# Substitutions in a minibinder against a Streptomyces ABM domain-containing protein

A helical tryptophan, grouped with a tyrosine and a phenylalanine from nearby strands, marks a hydrophobic patch on the target, an ABM domain-containing protein from Streptomyces. The binder is a 92-residue helical minibinder. All structures and binding effects described here are inferred by computation, not measured.

Target sequence: MDPGRIPYRNDRGLPAPPDRRVKDMSNDLVRPVPAHEPPYYTVVFTSVLSDSQDGYPETARRMGKLVEEIPGFLGYESACAPGGLGITVAYFRDEESIAVWQRHPEHRAAQRYGRENWYREYTLHIGKVERSHSFSRESRPVPHGNAARGAEG

Starting binder: SLTPEEQRAISRLFRTLSRATKTGSEEDLDALLAAAEEVASLPLDEDEAEIKKEVEAFVRYLRKAKTLEEKREIAQEFYMRQMSPAMLGPDN

A model of the two together, with the target as the first chain:
Amino acid sequence: MDPGRIPYRNDRGLPAPPDRRVKDMSNDLVRPVPAHEPPYYTVVFTSVLSDSQDGYPETARRMGKLVEEIPGFLGYESACAPGGLGITVAYFRDEESIAVWQRHPEHRAAQRYGRENWYREYTLHIGKVERSHSFSRESRPVPHGNAARGAEG
Amino acid sequence: SLTPEEQRAISRLFRTLSRATKTGSEEDLDALLAAAEEVASLPLDEDEAEIKKEVEAFVRYLRKAKTLEEKREIAQEFYMRQMSPAMLGPDN
Repeated sequence: MDPGRIPYRNDRGLPAPPDRRVKDMSNDLVRPVPAHEPPYYTVVFTSVLSDSQDGYPETARRMGKLVEEIPGFLGYESACAPGGLGITVAYFRDEESIAVWQRHPEHRAAQRYGRENWYREYTLHIGKVERSHSFSRESRPVPHGNAARGAEG
Repeated sequence: SLTPEEQRAISRLFRTLSRATKTGSEEDLDALLAAAEEVASLPLDEDEAEIKKEVEAFVRYLRKAKTLEEKREIAQEFYMRQMSPAMLGPDN
């Protein structure tokens, strides 16, 4: 069992080893958003889901695709845990990019529906990144557009 | 974009997934597999290719599972991957 058995959101979602890794479907493709040249901005959304979850995974999937189209969007990471806790950290070039996403009509509709149906509670924190650093044990290309999905309630 | 029939199949998949992870019963896991197989059979367009690939992999893993507990773990992992939060900003 992995010491960090917190599921990750990844663009593929499931590993495809047909042999014996059926249980460990989240261990291979998660990539942190690369460190960018500061300053830039982070949005930390932490939520706890209710038992009313119809439409949530479809909508989360749609929102993940739409945000990739926002100019100035730098990527995001998300993870969740059993019991409905979810955390998304998104990165934007500037506050204007965040505001464009905030005002996006489909995003606003999804947030309104979520407040009425999916979320028991949530917080949002917007912060300015003034320093950042990357580490990789093996040098490899950092993918752009890290649109990951996962399922954790 | 999805046709209404496709949207219904995907919504049924996620509803049966939620139920099966809560109950863990063989009946609910069987219903989940059937719903997943339905989605895997759909002619989804390129905008939905990623979900189709994920569901196809899920069906393969679930069919290979030899025990009820393995099926539960596969369903729980798939559920958790699908329930990561959307990017939601502050409203107005």

At the start, binder helices 1, 3 and 4 meet the target, and the C-terminal loop places binder M87 against that tryptophan, W101. Each variant is built on and compared with the parent, the best design so far.

## Variant 1: A57→I, Y61→W, R81→E

Together, A57→I, Y61→W and R81→E are predicted to impair binding. In the parent's helix 3, A57 has no stable contact and Y61 rests against target P17, V22 and M25. On helix 4, R81 touches target L14 and hydrogen-bonds to the M25 backbone. The variant cannot be placed reliably, and no single substitution can be blamed.

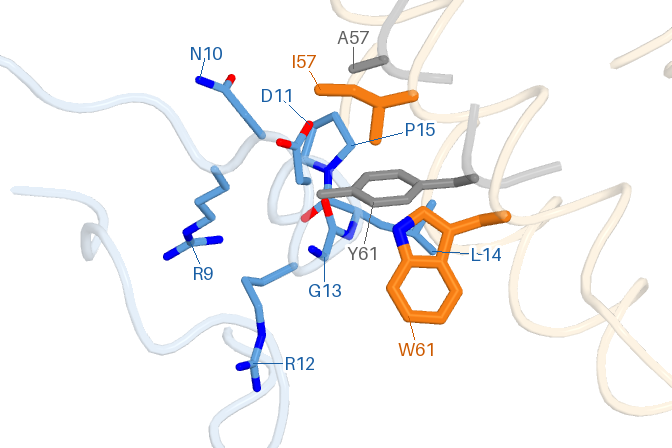
Y61→W and A57→I near target R9, R12 and L14, with old side chains gray, new ones orange and target residues blue. Only one of the repeated predictions is pictured each time, with dashes for its possible hydrogen bonds; only those that persist from model to model count as bonds in the text.

## Variant 2: K64→I

With K64→I in helix 3, predicted binding is essentially unchanged. The lysine hydrogen-bonds to the backbone of target P18, while isoleucine finds no lasting partner, so that bond appears to contribute little. The parent keeps K64.

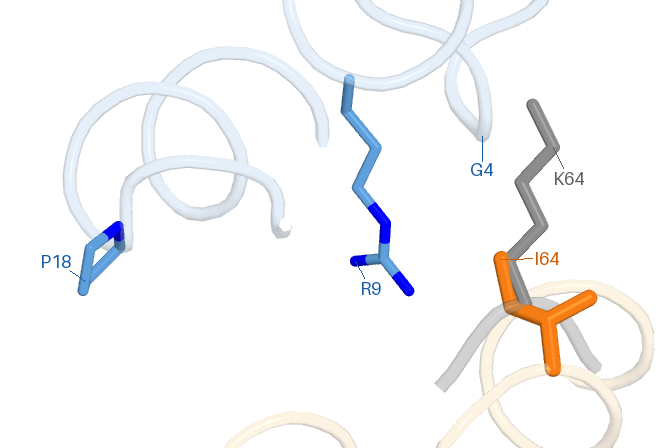
K64→I with target G4, R9 and P18.

## Variant 3: R81→N

R81→N is predicted to diminish binding sharply. The helix 4 arginine reaches target L14 and the M25 backbone, whereas the asparagine variant has no dependable pose. A short, neutral amide probably cannot span the same distance. R81 stays.

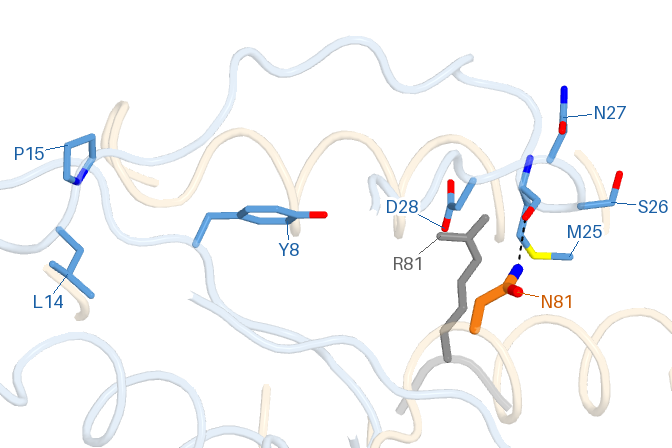
R81→N with target L14, M25, S26 and N27.

## Variant 4: A86→G

A86→G, in the C-terminal loop, is predicted to boost binding. Alanine lies against target A60, while glycine instead makes backbone hydrogen bonds to the target strand residues S78 and T88. Without the methyl group, the loop may bend more freely and approach the strands more closely.

Elsewhere, binder T21 and Y79 gain contacts around target P82, while binder S11 and F14 leave target E58 and binder I51 leaves target R61. This variant becomes the parent.

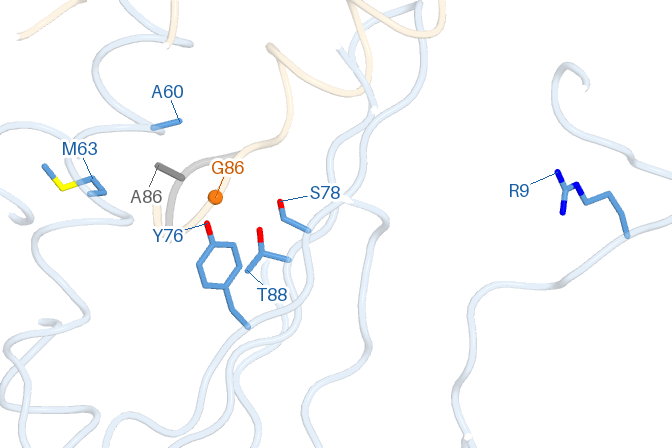
A86→G with target A60, S78 and T88.

## Variant 5: S84→W

S84→W is predicted to be severely damaging. The parent's serine, just past helix 4, fits against target S78 and A79, and with tryptophan no convincing complex emerges. The indole is probably too large for the place where the loop meets the strand, and it is not kept.

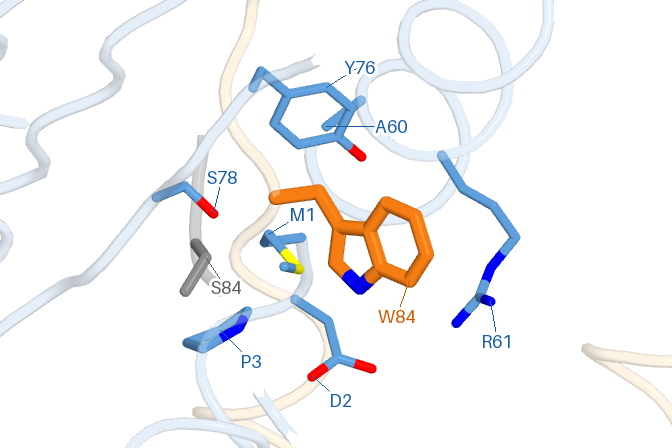
S84→W with target A60, R61, Y76 and S78.

## Variant 6: I74→E

Predicted binding is reduced by I74→E in helix 4. Neither residue holds a steady target contact here, so direct contacts do not explain the result. The binder shifts, gaining some packing but losing, among other contacts, the salt bridge from its R15 to target D54. I74 remains.

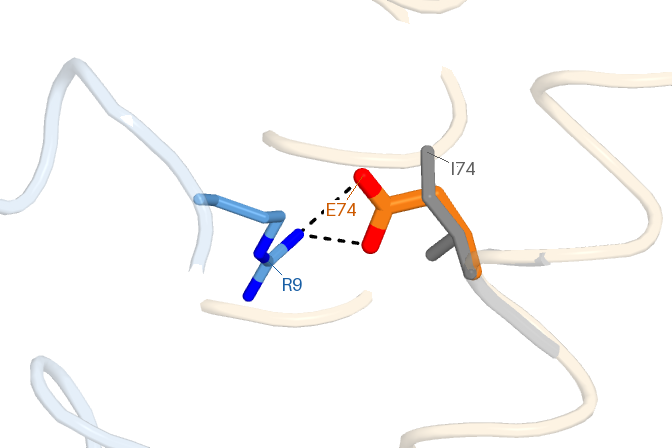
I74→E near target R9, with the parent binder laid onto the new pose.

## Variant 7: L88→A

L88→A is predicted to impair binding. This loop leucine nestles among target Y56, T59, A60, M63 and W118. Alanine reaches only A60, and the pose shifts. A methyl group likely leaves this largely hydrophobic pocket underfilled, and the parent stands.

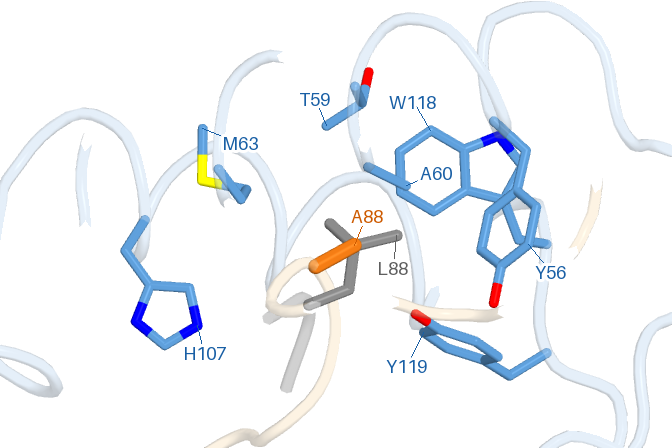
L88→A with target Y56, T59, A60, M63 and W118.

## Variant 8: Y61→R

Y61→R in helix 3 is predicted to be tolerated, with no clear gain or loss. Tyrosine lies against target V22 and K23 and hydrogen-bonds to the K23 backbone, while arginine makes no persistent contact. Those interactions seem dispensable in this parent, which nonetheless keeps Y61.

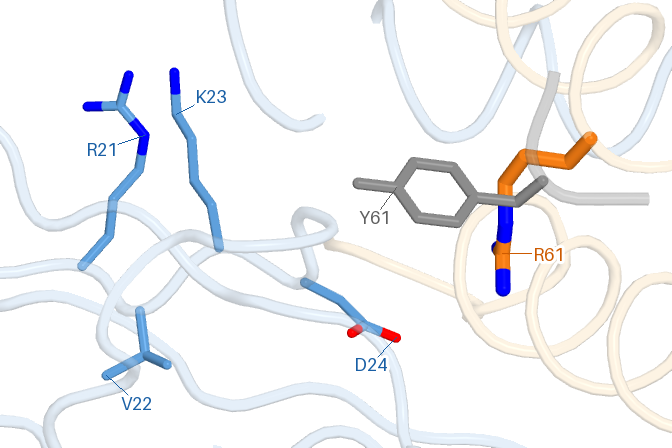
Y61→R with target R21, V22, K23 and D24.

## Variant 9: M80→E, M83→Y, L88→M

The combination of M80→E, M83→Y and L88→M is predicted to improve binding. On helix 4, E80 touches target C80 as methionine did, and Y83 meets target Q53 and P57 where M83 met Y56 and P57. In the loop, M88 keeps leucine's pocket partners and adds a backbone hydrogen bond to target Q111.

The pose also moves. Binder S11 and F14 return to target E58, binder E48 forms a salt bridge with target K65, and binder R15 parts from target D54. The credit cannot be divided among the substitutions, and all three are carried forward.

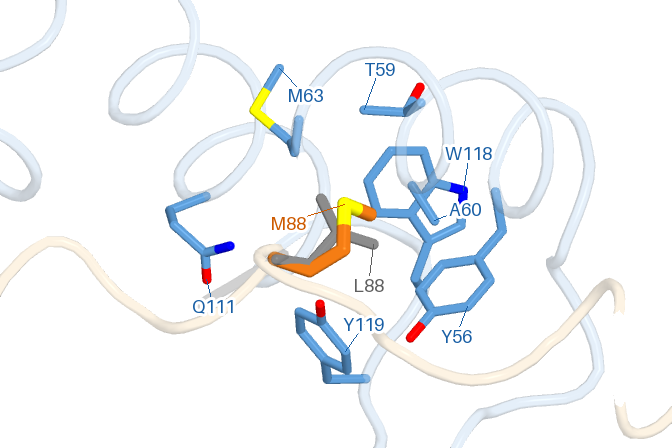
L88→M with target Y56, M63, Q111 and W118.

## Variant 10: D91→M

D91→M, near the end of the loop, is predicted to be advantageous. Aspartate forms salt bridges with target R108 and R115, whereas methionine settles against target V43, Q102 and H107. Burying a nonpolar chain may be worth more here than ion pairs that compete with water.

Binder E50 and E54 also gain contacts around target M25 and N27, although binder G89 loses its bond to target Q111 and binder P90 leaves target L124. M91 joins the parent.

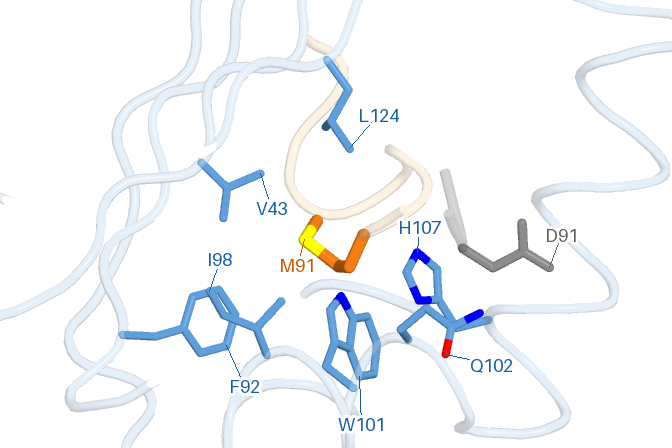
D91→M with target V43, Q102 and H107, the parent binder laid onto the new pose.

## Variant 11: I51→F, E80→F, P85→F

Predicted binding is greatly reduced by I51→F, E80→F and P85→F together. In the parent, I51 on helix 3 leans on target R61, E80 grazes target C80 to P82, and P85 sits against target F45, G86 and I87. The variant has no reliable placement. Crowding by the rings or loss of proline's backbone constraint could be responsible, but the effects cannot be separated. None is kept.

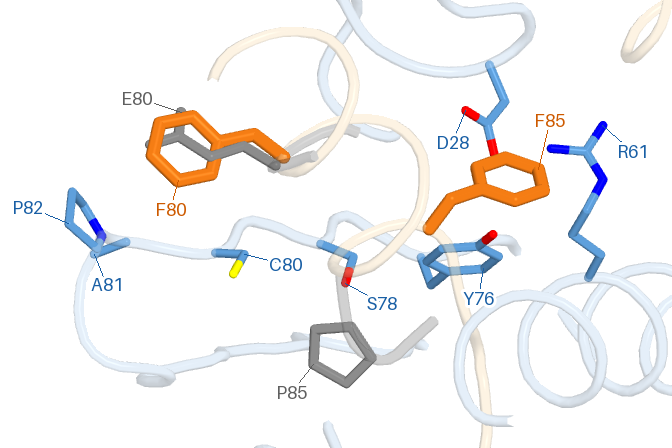
P85→F and E80→F near target S78, C80 and P82, with the variant laid onto the parent's pose.

## Variant 12: Y61→R

On the present parent, Y61→R is predicted to diminish binding. Tyrosine now contacts target R21 and D24 and hydrogen-bonds to D24. Arginine touches only target M25, and binder E50 and E54 lose packing along target M25 to N27. The same substitution is neutral in variant 8, which suggests that the ring matters once helix 3 lies along this stretch. Y61 stays.

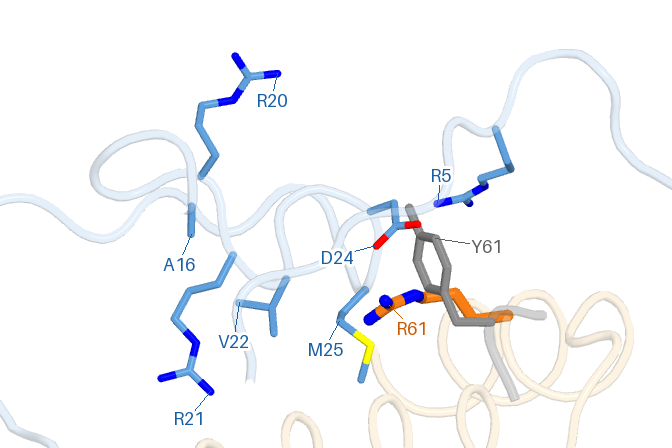
Y61→R with target R21, D24 and M25.

## Variant 13: S18→D

S18→D in helix 1 is predicted to impair binding severely. Serine only brushes target Q53, yet the variant yields no trustworthy pose. So slight a contact does not explain the loss, though a poorly accommodated charge or a weakened helix might. Serine is retained.

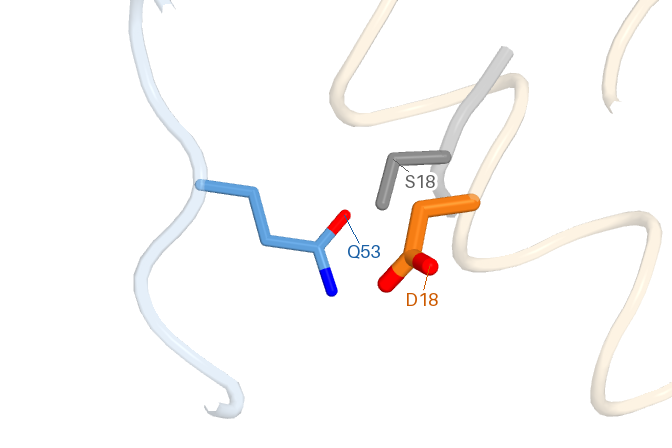
S18→D beside target Q53.

## Variant 14: G86→L

G86→L is predicted to be highly damaging. Leucine reaches target A60 and M63, but glycine's backbone hydrogen bonds to target S78 and T88 disappear, the pose shifts and helix 3 loses contacts. Since alanine also fares worse than glycine, a side chain here probably holds the loop away from the strands. G86 stays.

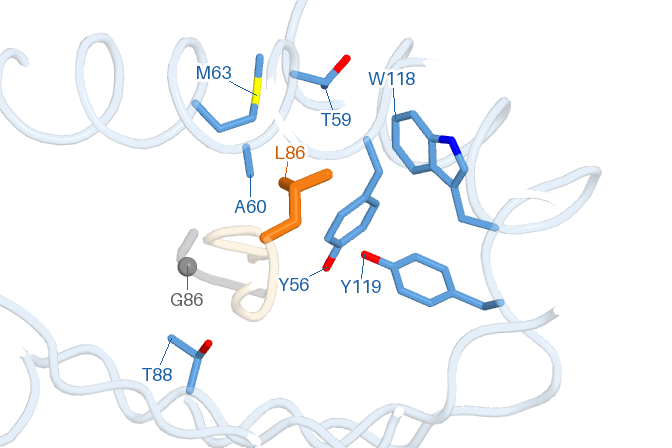
G86→L with target A60, M63 and T88.

## Variant 15: Q82→M

With Q82→M in helix 4, predicted binding is strongly reduced. Glutamine hydrogen-bonds to target R61, while methionine merely rests against it. Binder E54 also loses its salt bridge to that arginine and its bond to the target N27 backbone. The amide may position R61 within a polar network that a thioether cannot sustain. The parent keeps Q82.

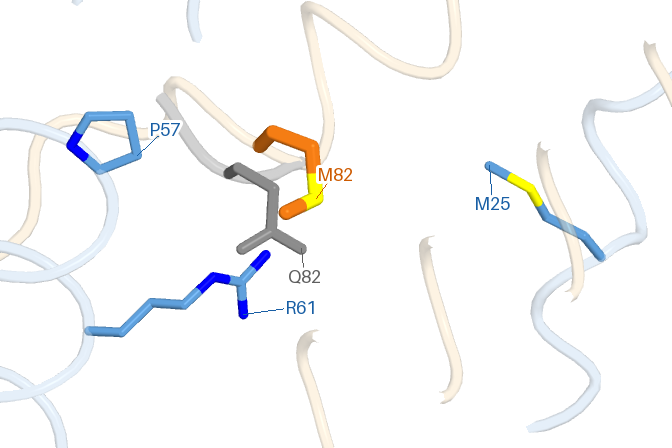
Q82→M with target M25, P57 and R61.

## Variant 16: E50→H, I51→V, E54→D

E50→H, I51→V and E54→D, all in helix 3, are together predicted to diminish binding greatly. H50 lacks glutamate's hydrogen bond to target N27, while V51 still touches target R61. D54 only skims target S26, whereas E54 engages target M25 to N27 and forms a salt bridge with R61. Aspartate's shorter reach is a plausible cause, but it is not tested alone. All three are dropped.

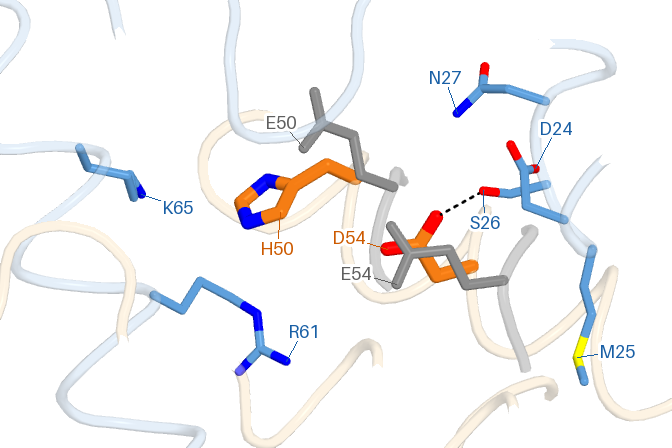
E54→D and E50→H with target M25, S26, N27, R61 and K65.

## Variant 17: M91→L

Predicted binding is about the same with M91→L. Leucine keeps methionine's contacts with target Q102 and H107, trades V43 for W101 and L124, and adds a backbone hydrogen bond to Q102. Binder R81 loses touch with target L29. Either nonpolar chain appears to suit this loop position, and M91 remains.

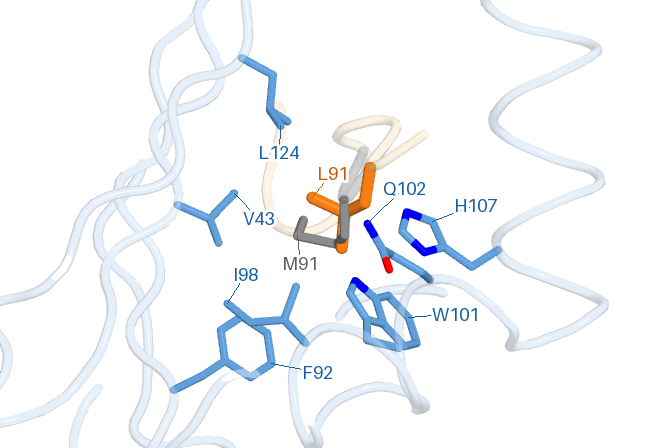
M91→L with target V43, W101, Q102, H107 and L124.

## Variant 18: R81→N

R81→N is predicted to impair binding heavily on this parent. The arginine now lies along target V22, S26 and L29, and asparagine leaves the complex without a well-defined pose, as in variant 3. Arginine's partners differ between the two parents, but its reach seems useful in both. The parent is unchanged.

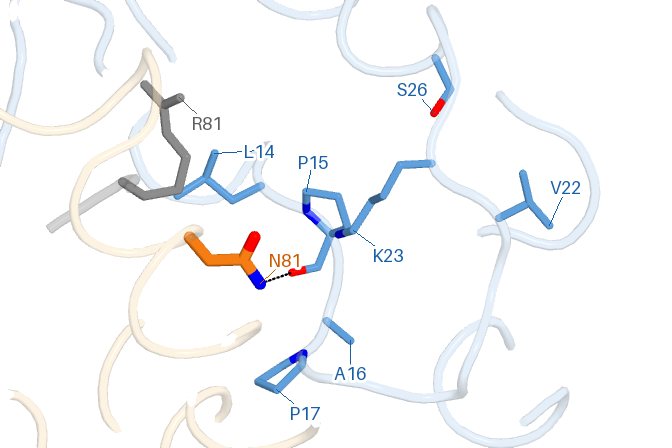
R81→N with target L14, V22, K23 and S26.

## The resulting design

The best design overall is variant 10, which carries A86→G, M80→E, M83→Y, L88→M and D91→M. Its predicted binding is much improved over the start, and its interface is modelled with confidence.

Final binder: SLTPEEQRAISRLFRTLSRATKTGSEEDLDALLAAAEEVASLPLDEDEAEIKKEVEAFVRYLRKAKTLEEKREIAQEFYERQYSPGMMGPMN

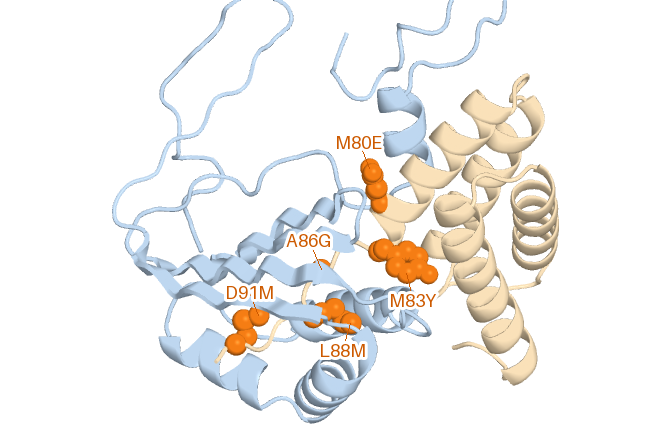
The whole final complex, with the target pale blue, the binder pale orange and side chains that differ from the start as orange spheres.

## What this target wants from a binder

The predictions favor a C-terminal loop that stays compact beside the target's strands and then fills the neighboring pockets. That means a small serine at binder position 84 and glycine at 86, whose backbone bonds to target S78 and T88. Positions 88 and 91 suit methionine or leucine, the first beside target Y56, M63 and W118, the second beside target Q102 and H107. Binder P85 meets target F45, and binder M87 occupies the aromatic patch around target W101, though neither is tested alone.

On the helices, the predictions favor a long arginine at binder position 81, a hydrogen-bonding glutamine at 82 facing target R61, and, in the final pose, tyrosine at 61 against target R21 and D24. Binder E50, I51 and E54 are supported as a group, with the glutamates reaching toward target N27.

The changes to avoid, by these predictions, are bulk at binder positions 84 and 86, short side chains at 81 and 88, a nonpolar replacement at 82, and acidic residues at 18, 74 and 91.